Q: The target is the ASCH domain-containing ribonuclease of Zymomonas mobilis subsp. mobilis: MTDIPDRKEAVISLWPEFAKAIVSGKKTVEFRRRIPLPALSARIWIYATRPVKSVIGFAYLEAIVQGDVNTLWSRYGREAFLSEQQYRDYFEGTEKATAFLLRDHQPIRPINLDQLKEIRANFQPPQSLTWLRKEETQKLVSLTSQVE

The starting nanobody, numbered sequentially along its chain, is: AVQLQASGGGFVQPGGSLRLSCAASGFTFSDRSMGWFRQAPGKEREFVSYIFLSGDSGYYEDSVKGRFTISRDNSKNTVYLQMNSLRAEDTATYYCAAIRFNPDEDVEEAVDYWGQGTQVTVSS

The two are predicted to dock like this:
């Protein structure tokens, strides 16, 4: 059985506009209703969903803040590249939110879904988050170097 | 009640152009991403394009990129699809869609309102 012991490498999915905002530094907070928690300082690889279907960069997890939906909006909403109405729509009927505070964004040349399947044969874009094994991370980094 | 009224379809020769419009009512238009989808007979509905709230950038399926342009006018509650260099394979019913923000889902699964559609037929 393969173990993912330290949760230091993850892929998350975002709609293209938000994914681009993270890798360009316009968005430094990501809100989620429920999501597995990475280790602090984890590298978070940013997968932009259809129609981009590619990893377009990464950022590092500075902090995780959990709390009530209203408090998190008032504290972090300005950094989320998100309208208040979008936030309220997403959290409708939900009392708690998680905020990932991100630092040190890095855009990369896109790594498309076919290339991602080279690191994991059955790779599927995560619905919320997927962990990368050490071997998979090494392959992903190598693909970043090749796509220069 | 929510309404999405698509128009502008028709018959056109290959290489021609059409402009689709979709007038929206019954919700706050400026708070929604908007999209265009299409369905040819015997096929599943497929994503064509979507545009974010501000209208700064459109996103396109590969088969239409460079030929189709999505835009929106929030003052008129209307989203548009300019279709240039039309091909036979673009023949379909075109649907506009209103999209609720939900990053747990792909864009097409986050559609909460569909228009009735307008027919585009590209034929010599």
């Amino acid at each position: 059985m393969t173990d993912i012991p330290d949760r230091k490498e993850a892929v998350i999915s975002l709609w293209p506009e938000f994914a681009k905002a993270i890798v360009s530094g316009k968005k430094t907070v990501e809100f989620r209703r429920r999501i597995p928690l990475p280790a602090l300082s984890a590298r978070i690889w940013i997968y932009a969903t259809r129609p981009v279907k590619s990893v377009i960069g990464f950022a590092y997890l500075e902090a995780i803040v959990q709390g009530d939906v209203n408090t998190l909006w008032s504290r972090y909403g300005r950094e989320a590249f998100l309208s208040e109405q979008q936030y309220r729509d997403y959290f409708e009927g939900t009392e708690k939110a998680t905020a990932f505070l991100l630092r040190d964004h890095q855009p990369i040349r896109p790594i498309n879904l076919d290339q991602l399947k080279e690191i994991r044969a059955n790779f599927q874009p995560p619905q919320s988050l997927t962990w990368l094994r050490k071997e998979e991370t090494q392959k992903l980094v190598s693909l970043t170097s090749q796509v220069e | 009640a929510v309404q999405l009224q698509a128009s502008g379809g028709g018959f056109v020769q290959p290489g021609g152009s059409l402009r689709l419009s979709c007038a929206a009512s019954g919700f706050t238009f400026s708070d929604r991403s908007m999209g265009w989808f299409r369905q040819a007979p015997g096929k599943e509905r497929e994503f064509v394009s979507y545009i974010f709230l501000s209208g700064d950038s459109g996103y396109y399926e590969d088969s239409v990129k460079g030929r189709f342009t999505i835009s929106r006018d929030n003052s008129k509650n209307t989203v548009y699809l300019q279709m240039n260099s039309l091909r036979a394979e673009d023949t379909a019913t075109y649907y506009c869609a209103a999209i609720r923000f939900n990053p747990d889902e792909d864009v097409e699964e986050a559609v909460d309102y569909w228009g009735q559609g307008t027919q585009v037929t590209v034929s010599s």

A: All structures and binding effects here come from computation, not from measurement.

Q: What do N102E and A110I, both in the binder's CDR3, do?

A: Computed binding goes down sharply. Originally, binder A110 rests on target W15, while N102 grazes target W15, R33 and Y90. The mutant cannot be placed reliably, so crowding by isoleucine is only a guess, and neither substitution can be singled out. The starting design remains the template.

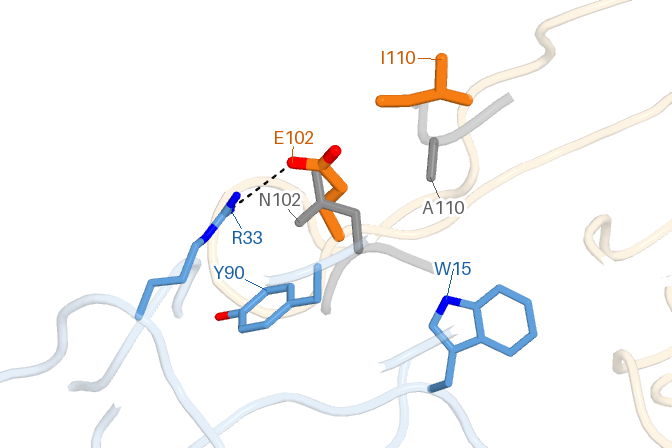
N102E and A110I near target W15, R33 and Y90, with old side chains gray, new ones orange and target residues blue. These views use one predicted model apiece and draw its polar contacts as dashes; the text goes by what most predictions agree on, which may be fewer bonds.

Q: What about R100K, F101Y and V107P in the same loop?

A: This mutant ranks far higher and becomes the template. Each position keeps its target partners: K100 touches D89 and pairs with E92, Y101 nestles among W15, F18, L82, Q86 and Y90, and P107 lies on W15. Binder N102 now settles against target Y90, and P103 against target R32. The loop may fit better, but this mutant alone cannot apportion credit.

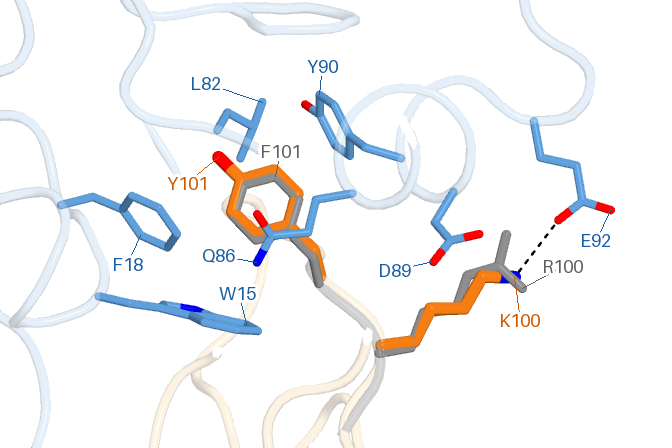
F101Y and R100K with target W15, F18, L82, Q86, D89, Y90 and E92.

Q: And Y101F on its own?

A: It is predicted to weaken binding greatly, so tyrosine stays. Phenylalanine touches the same target residues, but the new contacts of binder N102 and P103 disappear, despite gains in CDR2. Only a hydroxyl is removed, which suggests that it helps seat CDR3.

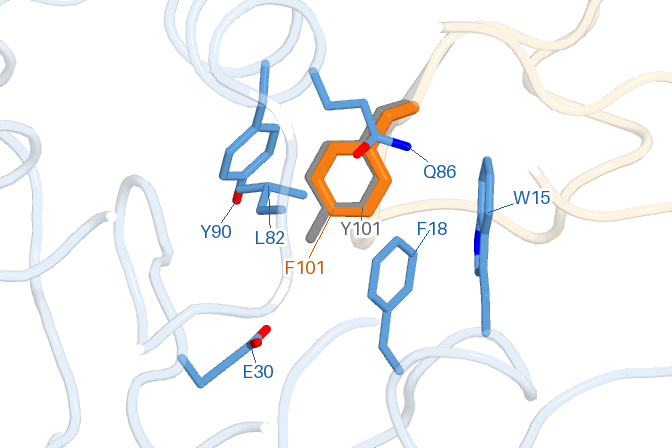
Y101F among target W15, F18, E30, L82, Q86 and Y90.

Q: How do F52S and S54D in CDR2 fare?

A: Computed binding hardly moves, and the template stays. Binder F52 covers target W15, P16 and E17, whereas serine reaches only E17. Position 54 has no lasting contact either way. Binder Y50 picks up target W15 and a hydrogen bond to E17, perhaps making up for the missing ring.

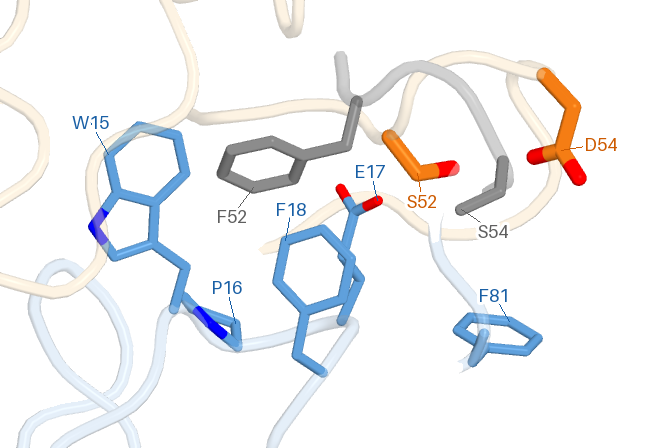
F52S and S54D with target W15, P16, E17, F18 and F81.

Q: What does E105L in CDR3 do?

A: The mutant ranks about level and is not kept. Both residues hydrogen-bond to target W15 through the backbone, which probably explains why the side chain can change. Binder D104 loses its salt bridge to target R33 at no evident cost.

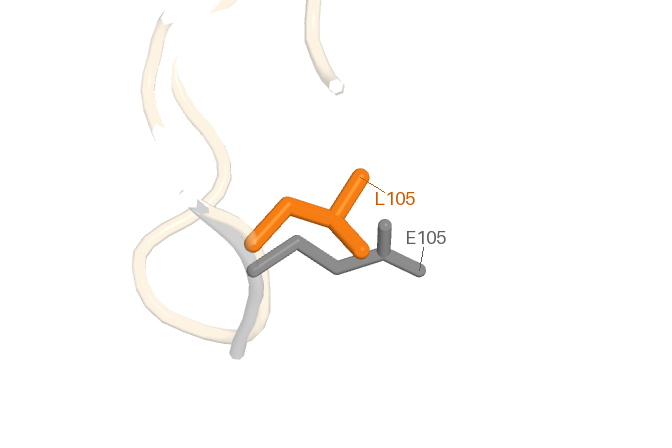
E105L, with no target residue near enough to be drawn.

Q: And Y59V in CDR2?

A: That is a poorer predicted binder, so it is dropped. The tyrosine spreads across target P16, E17, K20, P51 and V52, while the short valine reaches only the prolines. Binder F47 also leaves target R50 and P51. Reduced coverage of this patch is the likely cause.

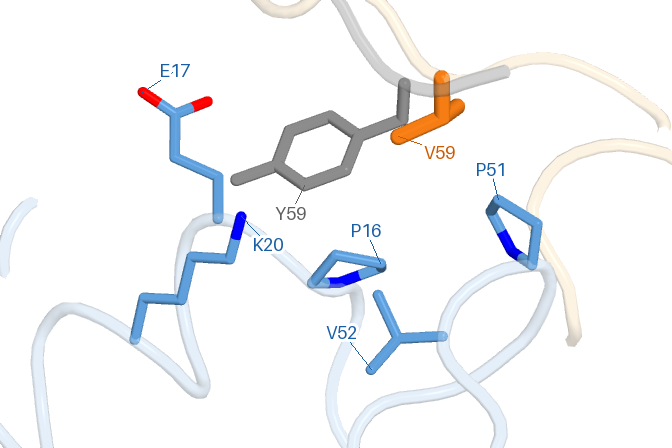
Y59V against target P16, E17, K20, P51 and V52.

Q: What happens with L53T in CDR2 plus N102R and P107I in CDR3?

A: Predicted binding is much the same, and the template holds. T53 and I107 only graze target Q86 and W15, respectively, where their predecessors sit snugly. R102 keeps target Y90 and hydrogen-bonds to the backbone of target D89, but brings its positive charge near target R33. Gains and losses may cancel.

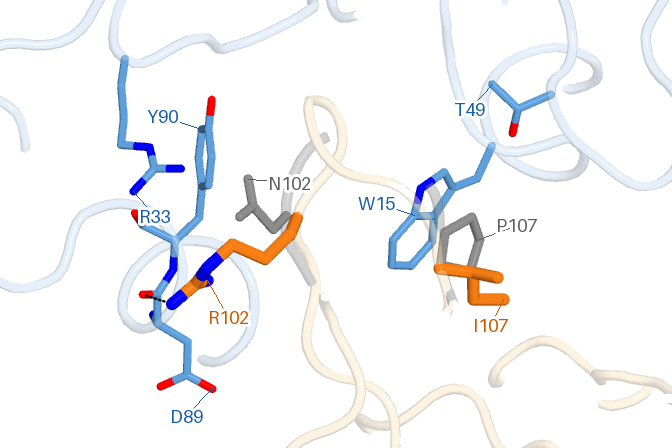
N102R and P107I with target W15, R33, T49, D89 and Y90.

Q: How about R32Y in the binder's CDR1, with L53V?

A: The ranking is essentially unchanged, and neither is adopted. Binder R32 only brushes target D89, and tyrosine finds no steady partner there. Valine preserves leucine's contact with target Q86, so a smaller hydrophobic side chain seems adequate at 53.

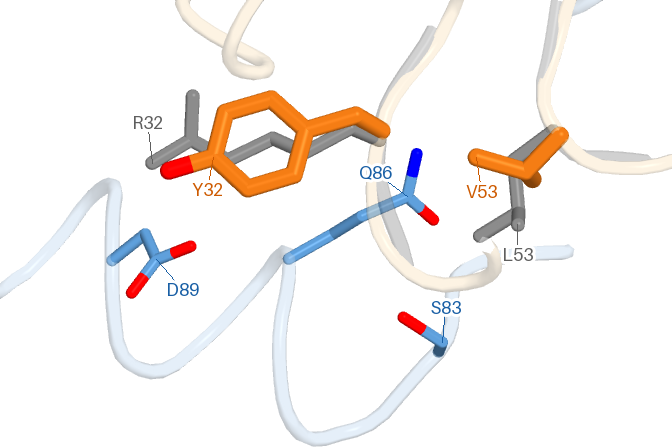
L53V and R32Y near target S83, Q86 and D89.

Q: What of S54K in CDR2 with P103Y and D104V in CDR3?

A: Computed binding drops steeply, and the mutant is discarded. Position 54 still has no stable partner. Y103 keeps proline's contacts with target R32 and Y90 and adds Q127. V104 trades aspartate's salt bridge to target R33 and its hydrogen bond and packing with Y90 for a backbone hydrogen bond to W15. Binder Y101 gains a hydrogen bond to target E30 but leaves W15. A disturbed CDR3 seems responsible, though no substitution is isolated.

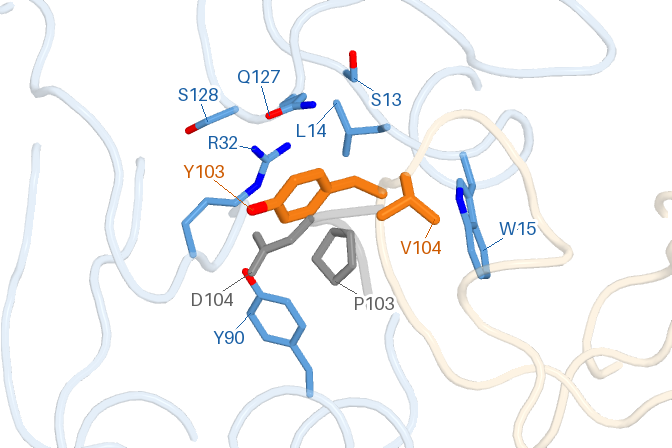
P103Y and D104V with target W15, R32, Y90, Q127 and their neighbours.

Q: And Y59M?

A: By the model, it is less likely to bind, so Y59 stays. Methionine retains target P16, K20 and P51 but misses E17 and V52. A flexible hydrophobic chain apparently covers this surface less well than the broad ring.

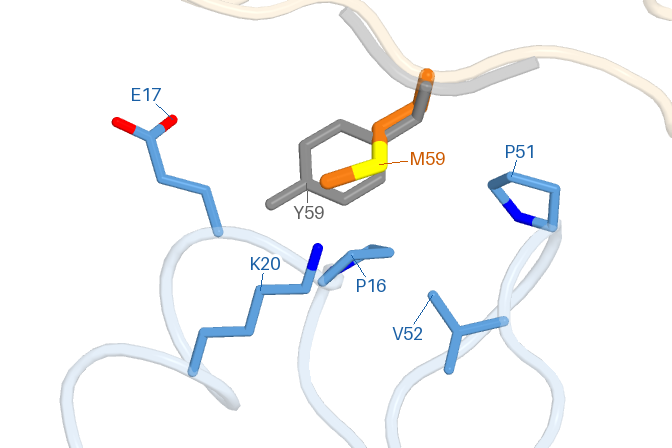
Y59M beside target P16, E17, K20, P51 and V52.

Q: What do D106S and E108D in CDR3 do?

A: They are predicted to strengthen binding, and both enter the template. Position 106 only skims the target before and after. E108 scarcely reaches target R50, whereas the shorter D108 lies against it and forms a salt bridge. Binder framework residue E61 pairs with R50 too. Better charge pairing there may help, but the substitutions are not tested separately.

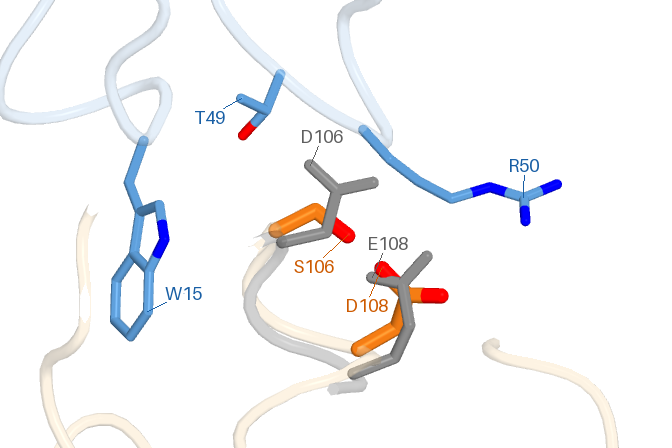
D106S and E108D near target W15, T49 and R50.

Q: What if S54D and E105L are combined?

A: Computed binding stays about level, leaving the template as it is. Position 54 remains without a steady contact, and 105 keeps its backbone bond to target W15. Binder D108 loses its hold on target R50, so that salt bridge appears dispensable.

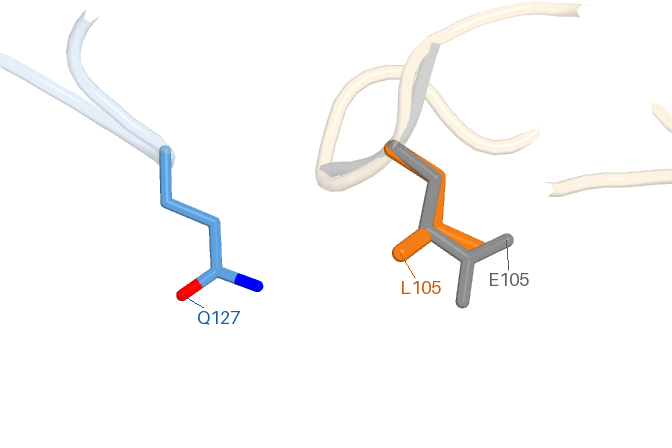
E105L with target Q127.

Q: And Y101F together with A110G?

A: The pair ranks far lower and is not kept. Both positions lose target W15, although F101 still touches target F18, L82, Q86 and Y90. Glycine has no methyl group to lay on the tryptophan and may loosen the loop. Its share is unclear, since Y101F alone is already costly on the earlier template.

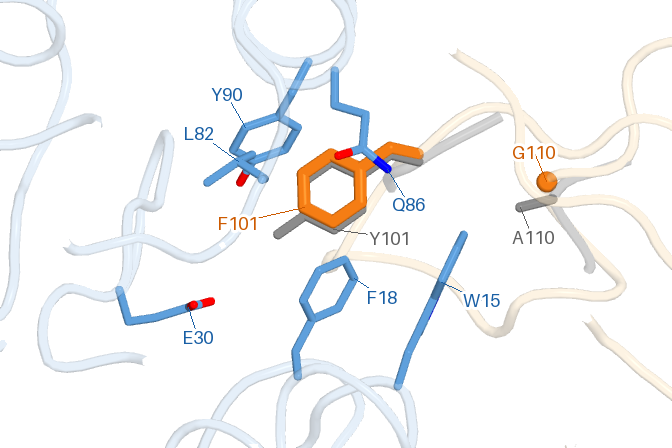
Y101F and A110G with target W15, F18, E30, L82, Q86 and Y90.

Q: How does F52S do by itself?

A: Computed binding goes up, and this mutant becomes the template. The ring's contacts with target E17, F18 and F81 give way to a glancing touch on E17. New salt bridges join binder R32 to target D89 and binder E61 to target K53, while that from binder D108 to target R50 goes. Serine may let the binder settle differently, but its own contacts do not explain the gain. The earlier, neutral mutant with F52S also carries S54D and has a different template.

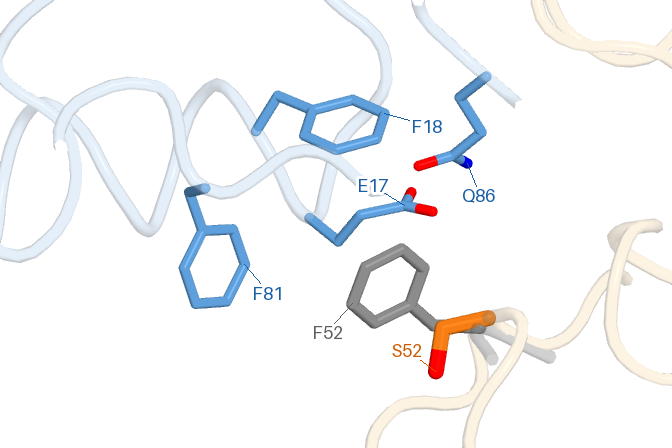
F52S near target E17, F18, F81 and Q86.

Q: What about P103K in CDR3?

A: It is a much poorer predicted binder, so proline stays. P103 rests against target R32 and Y90, whereas lysine makes only a backbone hydrogen bond to target W15. The binder shifts, and its Y50 and Y59 lose interactions with target E17. Lost loop rigidity, or a positive charge near the target's arginines, could be the reason.

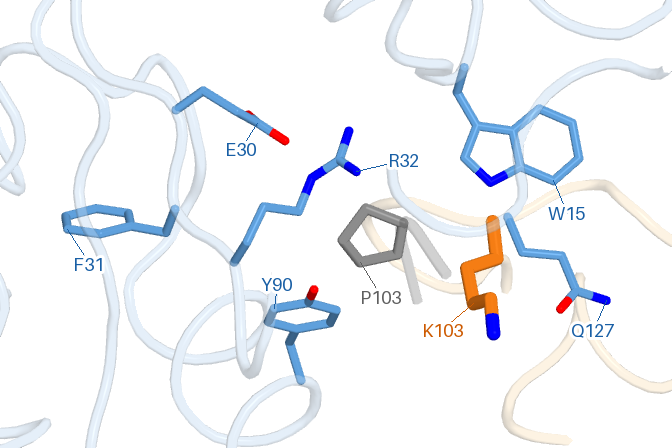
P103K with target W15, E30, F31, R32, Y90 and Q127.

Q: What does Y101F do on the current template?

A: It ranks lower and is set aside. The ring keeps its target neighbours, yet binder N102 again loses target Y90, and P103 loses target R32. The salt bridge from binder R32 to target D89 also goes. This supports a role for the hydroxyl in positioning the loop.

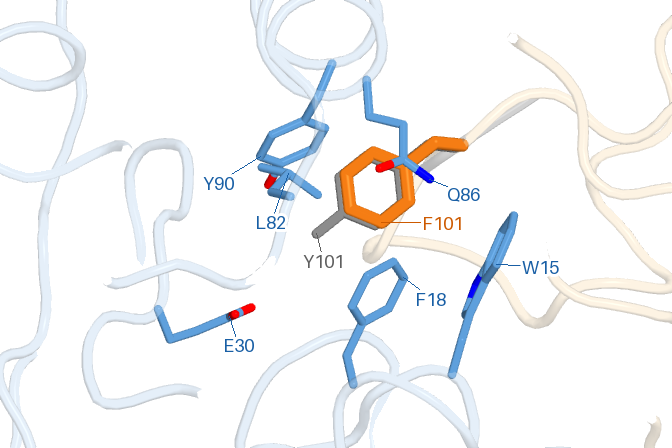
Y101F surrounded by target W15, F18, E30, L82, Q86 and Y90.

Q: And Y59E?

A: Predicted binding is about equal, so the template keeps tyrosine. Glutamate still touches target P16 and P51, loses E17, and turns the contact with K20 into a salt bridge. That pairing, unavailable to valine or methionine, may compensate for the ring.

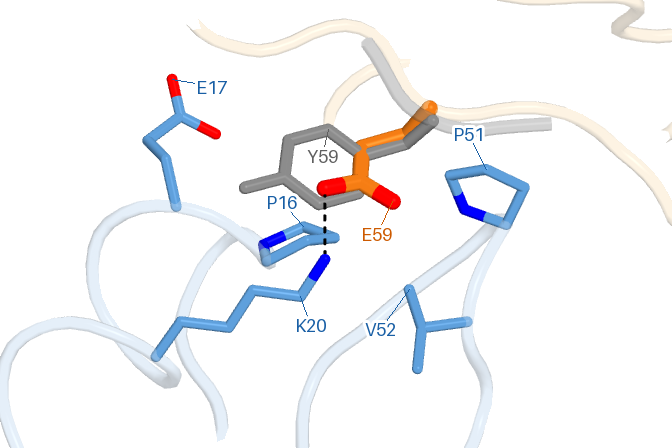
Y59E with target P16, E17, K20, P51 and V52.

Q: Which design ranks highest overall?

A: The one carrying F52S, R100K, F101Y, D106S, V107P and E108D. It is a far better predicted binder than the start, with a confidently modelled interface: AVQLQASGGGFVQPGGSLRLSCAASGFTFSDRSMGWFRQAPGKEREFVSYISLSGDSGYYEDSVKGRFTISRDNSKNTVYLQMNSLRAEDTATYYCAAIKYNPDESPDEAVDYWGQGTQVTVSS

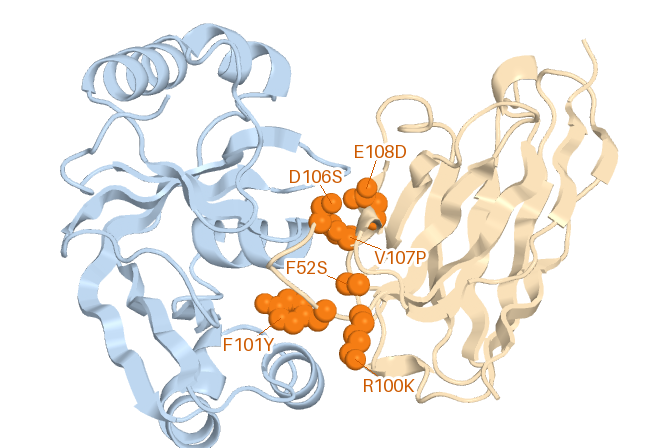
The whole final complex, with the target pale blue, the binder pale orange and side chains that differ from the start as orange spheres.

Q: What does this target want from a binder?

A: The predictions favor a CDR3 fitted around target W15 and Y90. The clearest preferences are tyrosine over phenylalanine at binder position 101 and proline over lysine at 103. Binder I99, P107 and A110 give W15 compact nonpolar surfaces, while D104 offers a carboxylate to target R33 and Y90. In CDR2, position 59 does best with a broad ring over target P16 and P51, or an acid that pairs with target K20. Serine is favored over phenylalanine at 52, at least in the later template.

Around this core, the modelled charges are complementary: binder R32 and K100 face target D89 and E92, and binder E61 meets target R50 and K53, with D108 also on R50. Individual salt bridges often come and go at little predicted cost, and binder positions 53, 54 and 105 appear tolerant.

The predictions argue against removing the hydroxyl at 101, lysine at 103, and valine or methionine at 59. They also suggest caution in replacing D104 or A110, though that evidence comes only from combined substitutions.